# Antibody Fv variants against a UBP-type domain-containing protein

Target, UBP-type domain-containing protein: MPKKDQQDQCEHISQADLEKSGNTEGCEECEKTGSDWVHLRLCLTCGHVGCCDASRNKHGTKHFKNTMHPAIRSFEPGESWKWCFVDEIFVE

Starting Fv, numbered sequentially along each chain: VH: EVQLVQSGAEVKKPGASVKVSCKASGYTLTSYAMHWVRQAPGQGLEWIGGINPKYGPIIYRRKFQGRVTMTADTSTSTVYMELSSLRSEDTAVYYCARNEHGNPGYWGQGTLVTVSS VL: DVQVTQSPSSLSASVGDRVTITCRSSQSLYFSENEYDLSWYLHKPGKAPQLLIYEGSNRLSGVPDRFSGSGSGTDFTLTISSLQPEDFATYYCMQNYNAKPTFGQGTKVEIK

Folding the sequences together gives this model.
Amino acid sequence: MPKKDQQDQCEHISQADLEKSGNTEGCEECEKTGSDWVHLRLCLTCGHVGCCDASRNKHGTKHFKNTMHPAIRSFEPGESWKWCFVDEIFVE
Amino acid sequence: EVQLVQSGAEVKKPGASVKVSCKASGYTLTSYAMHWVRQAPGQGLEWIGGINPKYGPIIYRRKFQGRVTMTADTSTSTVYMELSSLRSEDTAVYYCARNEHGNPGYWGQGTLVTVSS
Amino acid sequence: DVQVTQSPSSLSASVGDRVTITCRSSQSLYFSENEYDLSWYLHKPGKAPQLLIYEGSNRLSGVPDRFSGSGSGTDFTLTISSLQPEDFATYYCMQNYNAKPTFGQGTKVEIK
């Protein structure tokens, strides 16, 4: 039997636009307020760029709660992993 | 003003399906996810699932997986929930609700679905 | 799975009373500083449920100031500072920790 790759474990990620462009270079909300972030996440639904859960403001996860857009990818140089908030799975 | 107007009451026999509509006005449908929640007689509130009107279903509660389908028609600003293989315990008032901060926030008026033999 | 349990199941009160309802979660609902994955609803027979409080303590726009949410971690309280005639209803807490909301069993607030 053929084995599924990691993307096939989650329909939200496998159906996402993995080439989605970020709307901003930094965290959209943090840039408006002058706040800092640790790492960035890109929403694969709409291109929102938000800060990670190690950041004070956690705008990436807040964006998920506000929109229910289910999947993000890392927006850090050299990282290609994706995360689904609904299925709680990382995909390389 | 945000408004969600649902289709009218339905009476169904066991084994049938029901499709409830939820027409949105006062906002752009594709900007918010939609929840579906029900309340059976004498019972509390029970979340069924959610749909992103632009991208399709997000998640169904496991109890309803395989029997529920949620769809959206952005041209009419309407979302739908279809529940199949109806049983008497599916008798309930069914609600749509716009997502507010991860929560069912602004609710439709409800649709009574009665399943009787 | 995250479960939430309300207390009491019902209570009787008079207009003007201060009412408190508690909700206990099977695990922490912490999101971030002053934000929890816990909300409160009001529901009257024949009417749609109404979201009152989200994220533990934030009032939805249009909800009167007499409603407040408090608590942290696993223990949460809805307070109605001065009960009004329109507040006789059933109240539900709800958790949305992992995008799969569950409601408490409800607390019925009846006129004494």

All structures and outcomes here were predicted by computer, and none was measured in an assay.

Variant 1. VL p.Phe31Val and VL p.Ser32Ile were made together. VL Phe31 had rested against target Lys58, Thr61, Lys62 and Lys65, while VL Ser32 had no stable contact. Predicted binding was far weaker, and the starting design remained the incumbent. VL Val31 kept only a backbone hydrogen bond to target Lys58, VL Ile32 met target Arg56 and Asn57, and VH Gly102 lost its backbone bond to target Lys65. Valine may have been too short to cover the lysines' hydrocarbon stems.

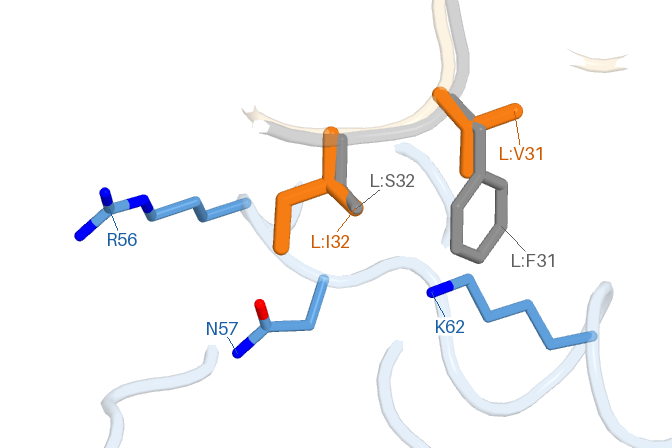
VL p.Phe31Val and p.Ser32Ile, with the old binder overlaid on the new pose, old side chains gray, new ones orange, and target Arg56, Asn57 and Lys62 blue. Throughout, dashed lines are the polar contacts of just the one model drawn; the discussion ignores those that don't recur across predictions.

Variant 2. VL p.Phe31Leu replaced the same lysine-covering ring. Predicted binding was essentially unchanged, so the incumbent stayed. Leucine kept the backbone bond to target Lys58 and packed against target Lys62, which gained a hydrogen bond from VL Ser32 but lost its salt bridge to VL Glu55. A fairly large aliphatic side chain apparently could stand in for the ring.

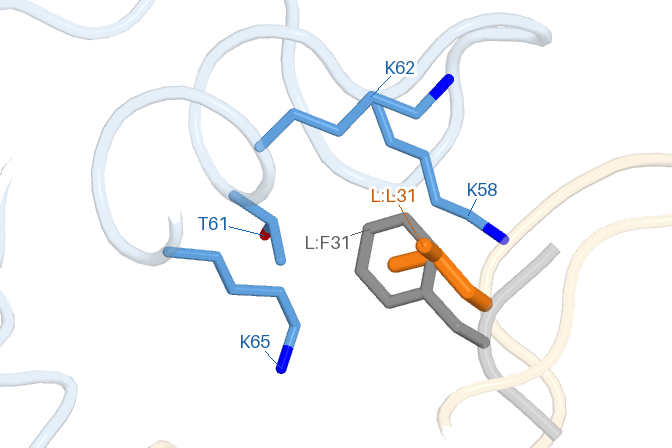
VL p.Phe31Leu with target Lys58, Thr61, Lys62 and Lys65.

Variant 3. VH p.Ile58Glu put an acid where isoleucine had contacted target Met68 and Val86. It was predicted to bind better and became the incumbent. Glutamate only grazed target His12, but VH Pro57 now lay against that histidine, and VH Ile59 reached target Phe64 and Met68. A polar residue here may have let its CDR-H2 neighbours settle more closely.

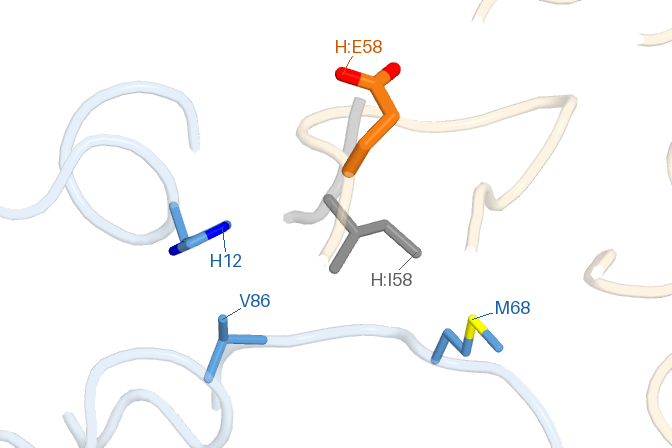
VH p.Ile58Glu with target His12, Met68 and Val86.

Variant 4. VL p.Phe31Asp exchanged the ring over target Lys58, Thr61, Lys62 and Lys65 for a short acid. The variant underperformed the incumbent in silico. Aspartate merely brushed the lysines, and VL Glu55 lost its salt bridge to target Lys62, although VL Lys100 gained one with target Glu88. Despite its positive charge, this patch seemed to prefer nonpolar cover.

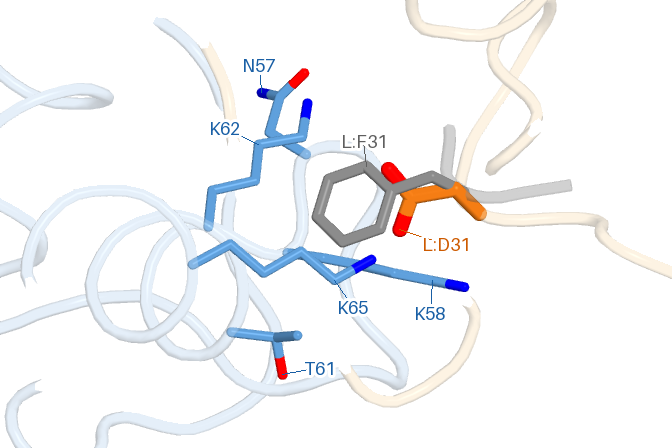
VL p.Phe31Asp with target Asn57, Lys58, Thr61, Lys62 and Lys65.

Variant 5. VH p.Ile51Phe, VH p.Tyr55His and VL p.Tyr30His were combined. VH Tyr55 had leaned on target Thr45 and His69, while VH Ile51 skimmed target Met68 and VL Tyr30 skimmed target Lys58. Predicted binding held level, and the incumbent was retained. VH His55 preserved the packing and hydrogen-bonded to target His69, VH Phe51 stayed marginal, and VL His30 had no lasting contact. One ring probably did the work of the other at VH position 55.

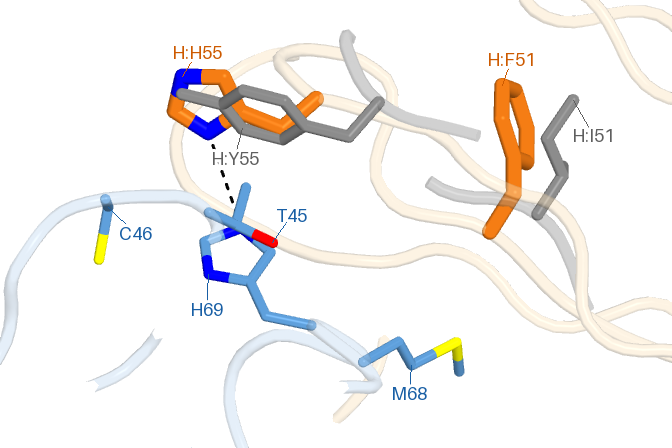
VH p.Tyr55His and p.Ile51Phe with target Thr45, Cys46, Met68 and His69.

Variant 6. The replacements were VH p.Pro57Val, VH p.Asn99Gly and VL p.Tyr30Gln. The proline had sat against target His12, the asparagine had hydrogen-bonded to the backbone of target Lys65 and Asn66, and the tyrosine had grazed target Lys58. Together they were predicted to impair binding. VH Val57 added target Pro70, and VH Gly102 gained a backbone bond to target Asn66. However, VH Gly99 and VL Gln30 made no stable contact, and VH His35 left target Met68. Losing the asparagine's bonds was a plausible cause, though not an isolated one.

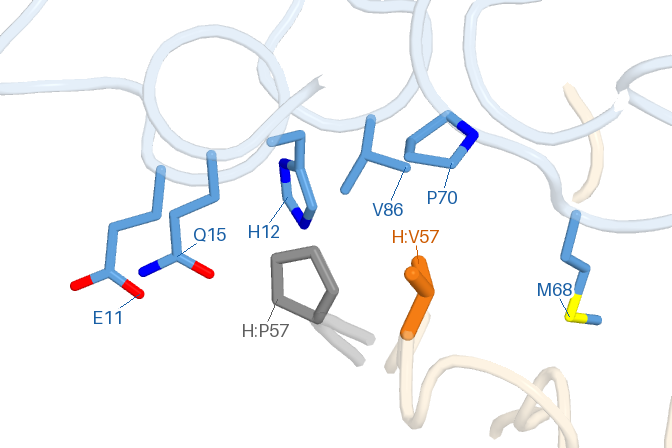
VH p.Pro57Val with target His12, Met68, Pro70 and Val86.

Variant 7. VH p.His101Tyr, VL p.Ser32Thr and VL p.Tyr97Glu altered peripheral residues. The histidine had lightly touched target Lys65 and Asn66, the serine target Arg56, and the tyrosine target Lys65. This variant was predicted to bind worse than the incumbent. VL Thr32 gained a hydrogen bond to the backbone of target Arg56, and the other contacts stayed faint, leaving the decline unexplained.

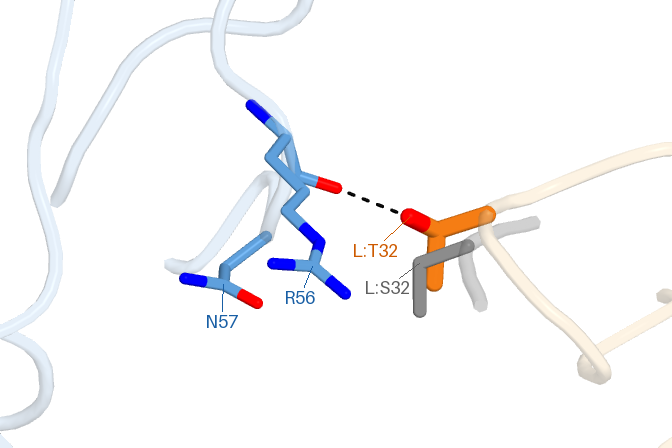
VL p.Ser32Thr with target Arg56 and Asn57.

Variant 8. VL received p.Phe31Asn, p.Glu55Tyr and p.Ala99Trp. The phenylalanine had covered the target's lysine patch, the glutamate had paired with target Lys62, and the alanine had contacted target Phe64. Predicted binding was weaker than the incumbent's. VL Trp99 packed against target Phe64, Lys65 and Met68 and hydrogen-bonded to the backbone of the first two. VL Asn31 and Tyr55 made only glancing contacts, and VH His35 lost target Met68. The tryptophan's contacts apparently could not offset the missing ring and salt bridge.

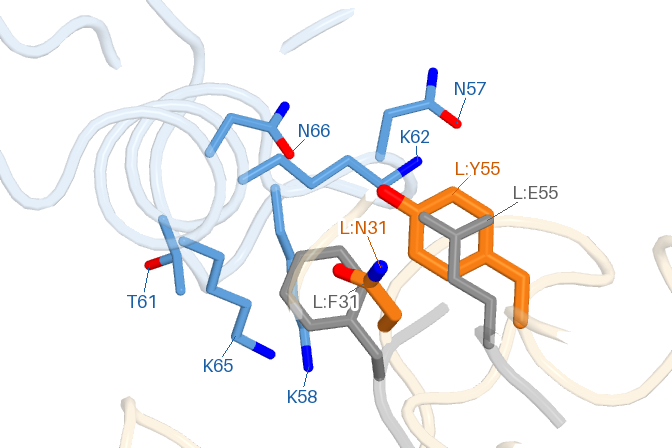
VL p.Phe31Asn and p.Glu55Tyr with target Lys58, Thr61, Lys62, Lys65 and Asn66.

Variant 9. VH p.Gly102Asp was paired with VL p.Tyr97Phe. The glycine had formed a backbone-to-backbone hydrogen bond with target Lys65, which the tyrosine only brushed. The pair underperformed in silico by a wide margin. VH Asp102 formed a salt bridge with target Lys62, packed against target Lys65 and bonded to the backbone of target Asn66, while VL Phe97 stayed peripheral. Both VH positions 99 and 102 lost their bonds to the backbone of target Lys65, suggesting that the added side chain disturbed the close fit of CDR-H3.

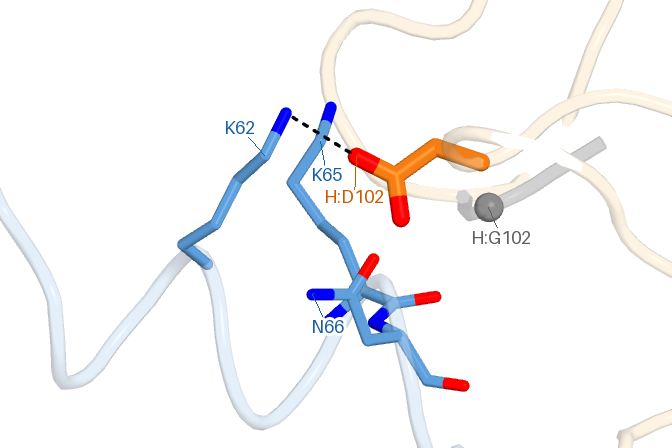
VH p.Gly102Asp with target Lys62, Lys65 and Asn66.

Variant 10. VH p.Gly56Leu changed a residue without stable target contact, and VL p.Phe31Glu changed the ring on the lysine patch. The variant was predicted to bind far worse. VL Glu31 contacted only target Lys62, VH Leu56 grazed target Gln15, and VH Gly102 gained a backbone bond to target Asn66. Reduced nonpolar cover probably contributed, and replacing glycine may also have strained CDR-H2.

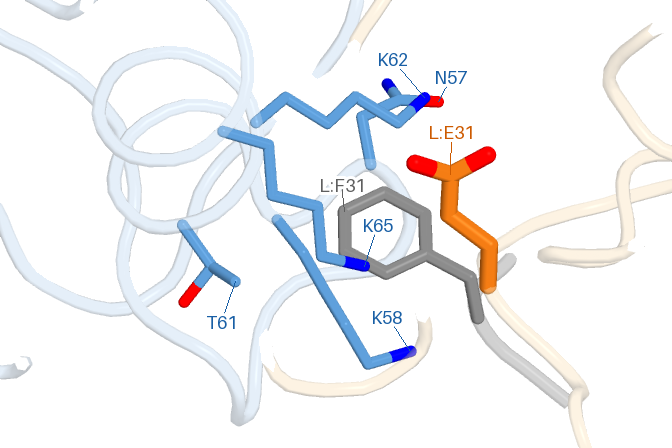
VL p.Phe31Glu with target Asn57, Lys58, Thr61, Lys62 and Lys65.

Variant 11. VH p.Asn52Asp came with VL p.Leu60Phe. The asparagine had hydrogen-bonded to the backbone of target Thr67, and the leucine had no persistent contact. This variant outperformed the incumbent in silico, and both replacements were carried forward. VH Asp52 hydrogen-bonded to and packed against target His69. VH Tyr55 gained target Cys46 and VH Asn99 gained target Met68, while VH Pro57 left target His12. A carboxylate is a good acceptor for histidine, and VL Phe60 remained out of contact, so aspartate was the likelier contributor, although it was not tested alone.

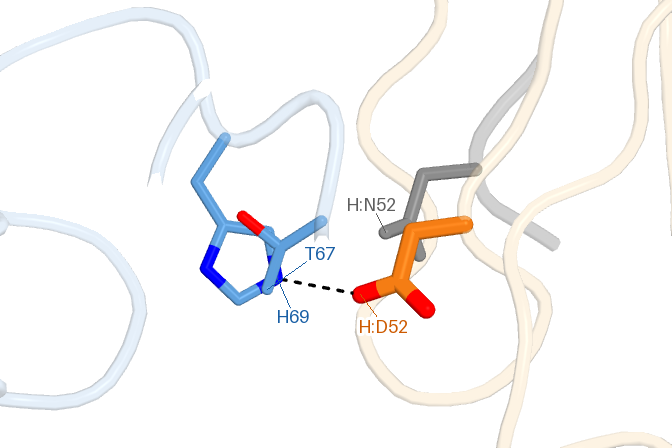
VH p.Asn52Asp with target Thr67 and His69.

Variant 12. VH p.Ile51Thr and VH p.Asp52Asn changed the isoleucine skimming target Met68 and the aspartate holding target His69. They were predicted to impair binding. VH Thr51 stayed marginal, and VH Asn52 bonded to target His69 and the Thr67 backbone but did not pack against the histidine. The contacts of VH Tyr55 with target Cys46 and VH Asn99 with target Met68 disappeared. This fitted a preference for the acid, though the threonine may also have mattered.

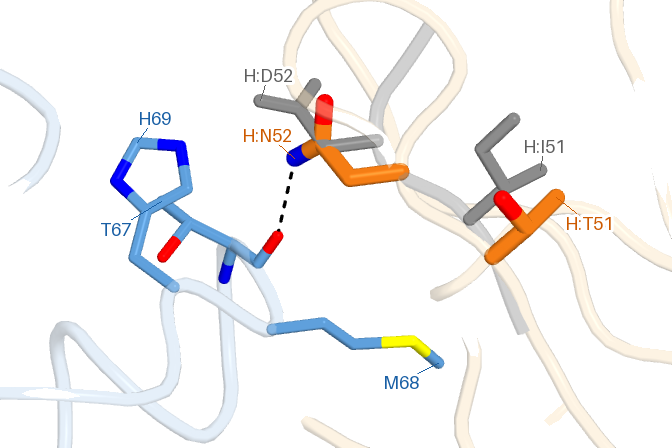
VH p.Asp52Asn and p.Ile51Thr with target Thr67, Met68 and His69.

Variant 13. VH p.Ile51Leu, at the edge of target Met68, joined VL p.Phe31Asp on the lysine patch and VL p.Glu35Arg at a salt bridge with target Lys62. Predicted binding was weaker. VH Leu51 remained peripheral, VL Asp31 kept only the backbone bond to target Lys58, and VL Arg35 placed a positive charge beside target Lys62. Lost packing and charge repulsion were both plausible causes.

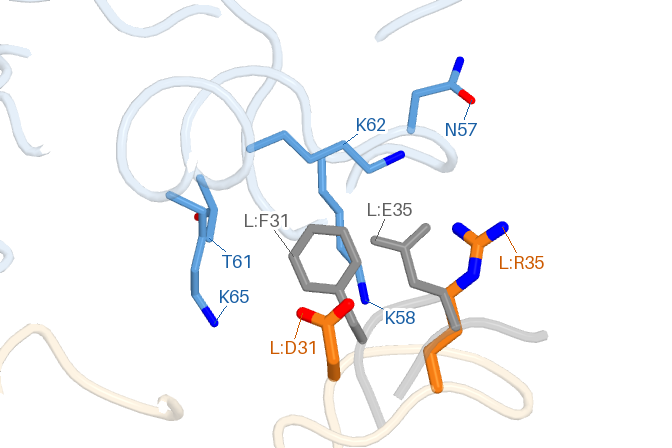
VL p.Phe31Asp and p.Glu35Arg with target Lys58, Thr61, Lys62 and Lys65.

Variant 14. VH p.Pro57Tyr, VH p.Ile59Asn and VL p.Glu35Asp were made together. The proline had contacted target Pro70, the isoleucine target Phe64, Met68 and Val86, and the glutamate target Lys62. The variant roughly matched the incumbent in silico and was not adopted. VH Tyr57 spanned target His12, Thr45 and Pro70, VH Asn59 retained only target Val86, and VL Asp35 preserved the salt bridge. VH Asp52 and Tyr55 stopped packing against target His69 and Cys46, respectively. Gains and losses may have cancelled.

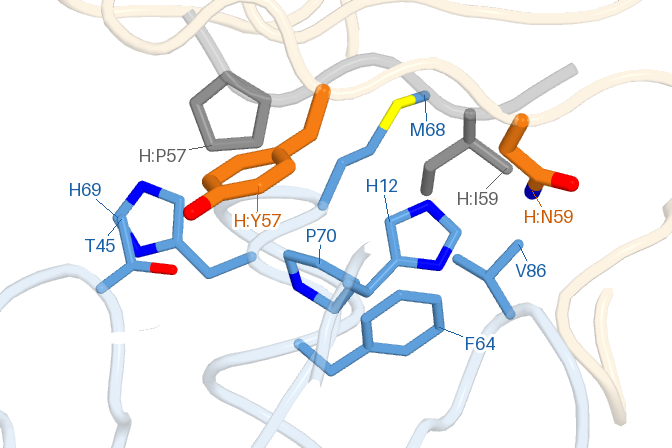
VH p.Pro57Tyr and p.Ile59Asn with target His12, Thr45, Phe64, Met68, Pro70 and Val86.

Variant 15. VH p.Ala33Gly removed a methyl group that had rested on target Met68. This single replacement was predicted to impair binding. Glycine scarcely reached the methionine, so the methyl probably filled a small hydrophobic space, although added flexibility in CDR-H1 could also have contributed.

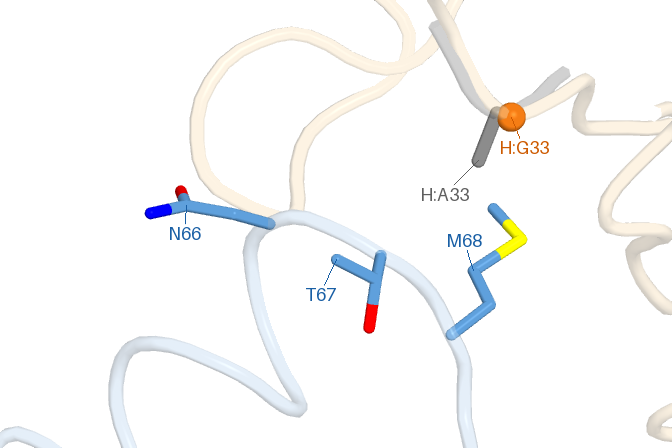
VH p.Ala33Gly with target Asn66, Thr67 and Met68.

Variant 16. VH p.Ile51Thr, beside target Met68, was combined with VH p.Asp52Arg at the hydrogen bond to target His69. Predicted binding was much weaker. VH Thr51 remained marginal, VH Arg52 only brushed target Thr67 and His69, and VH Tyr55 lost its packing against target Thr45, Cys46 and His69. Variant 12 shared the threonine and fell less, suggesting that a long, positive side chain fitted particularly poorly here.

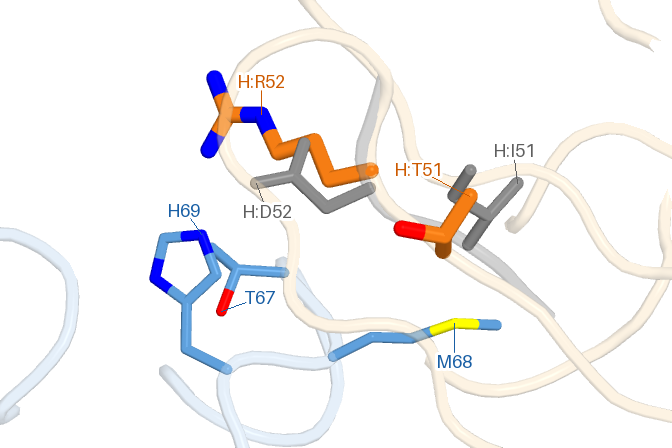
VH p.Asp52Arg and p.Ile51Thr with target Thr67, Met68 and His69.

Variant 17. This variant carried VH p.Ile59Glu, VH p.Asn99Asp and VL p.Phe31Ser. The isoleucine had covered target Phe64, Met68 and Val86, and the phenylalanine the lysine patch. The asparagine had touched target Met68 and bonded to the backbone of target Lys65 and Asn66. The combination was predicted to bind far worse. VH Glu59 lost target Phe64, while VH Asp99 and VL Ser31 made only faint contacts. VH Gly102 and VL Asn96 lost their backbone bonds to target Lys65, and VH Asp52 its packing against target His69, though VL Ser32 bonded to target Lys62. Aspartate lacks asparagine's hydrogen-bond donor, which may have compounded the lost nonpolar contact.

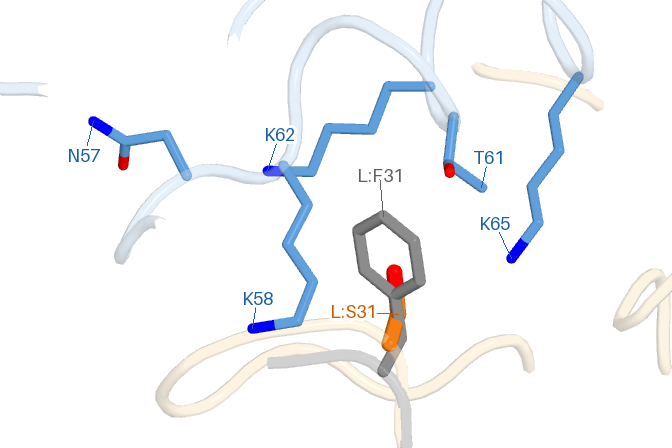
VL p.Phe31Ser with target Asn57, Lys58, Thr61, Lys62 and Lys65.

Variant 18. VH p.Glu58Thr, VL p.Tyr97Phe and VL p.Asn98Thr changed residues that had lightly touched target His12, Lys65 and Glu88, respectively. Predicted binding was stronger, and this variant became the incumbent. The new side chains made the same slight contacts, and VH Asn99 stopped packing against target Met68, so the contacts did not account for the gain.

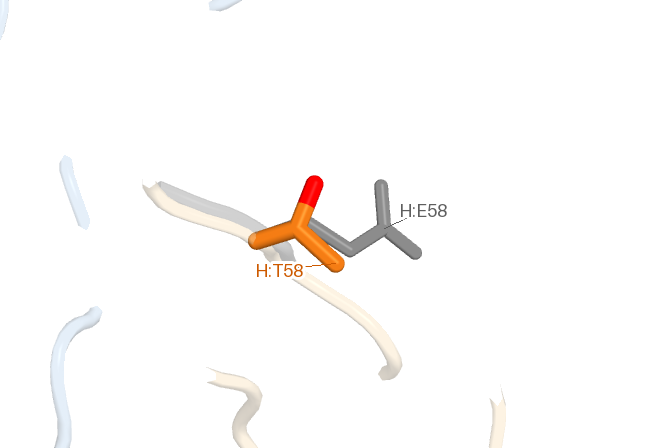
VH p.Glu58Thr, with no target residue near enough to be drawn.

Variant 18 was the best design overall and was predicted to bind far better than the start. Relative to the starting Fv, it carried VH p.Asn52Asp and p.Ile58Thr, and VL p.Leu60Phe, p.Tyr97Phe and p.Asn98Thr.

Final sequence: VH: EVQLVQSGAEVKKPGASVKVSCKASGYTLTSYAMHWVRQAPGQGLEWIGGIDPKYGPTIYRRKFQGRVTMTADTSTSTVYMELSSLRSEDTAVYYCARNEHGNPGYWGQGTLVTVSS VL: DVQVTQSPSSLSASVGDRVTITCRSSQSLYFSENEYDLSWYLHKPGKAPQLLIYEGSNRFSGVPDRFSGSGSGTDFTLTISSLQPEDFATYYCMQNFTAKPTFGQGTKVEIK

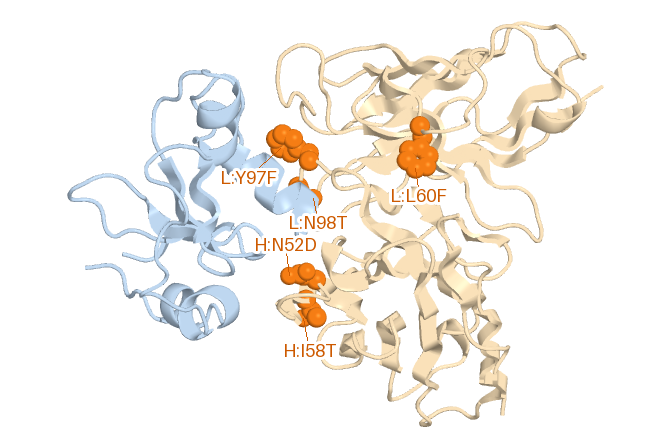
The final complex, with the target pale blue, the binder pale orange and side chains differing from the start as orange spheres.

On the target's lysine patch, the predictions favored a large hydrophobic residue, Phe or Leu, at VL position 31, with acids at VL positions 35 and 37 pairing with target Lys62 and Lys65. They also favored keeping VH Asn99 and Gly102, which held the target backbone around Lys65 and Asn66.

Around target Phe64, Met68 and Val86, the favored design retained packing from VH Ala33, His35 and Ile59 and from VL Ala99. In CDR-H2, the predictions favored Asp at VH position 52 and a ring at VH position 55, both against target His69, and a polar residue at VH position 58.

The predictions disfavored small or polar residues at VL position 31 and glycine at VH position 33. On evidence from combined replacements only, they also argued against arginine at VH position 52 or VL position 35, loss of the VH Asn99 amide, and aspartate in place of VH Gly102.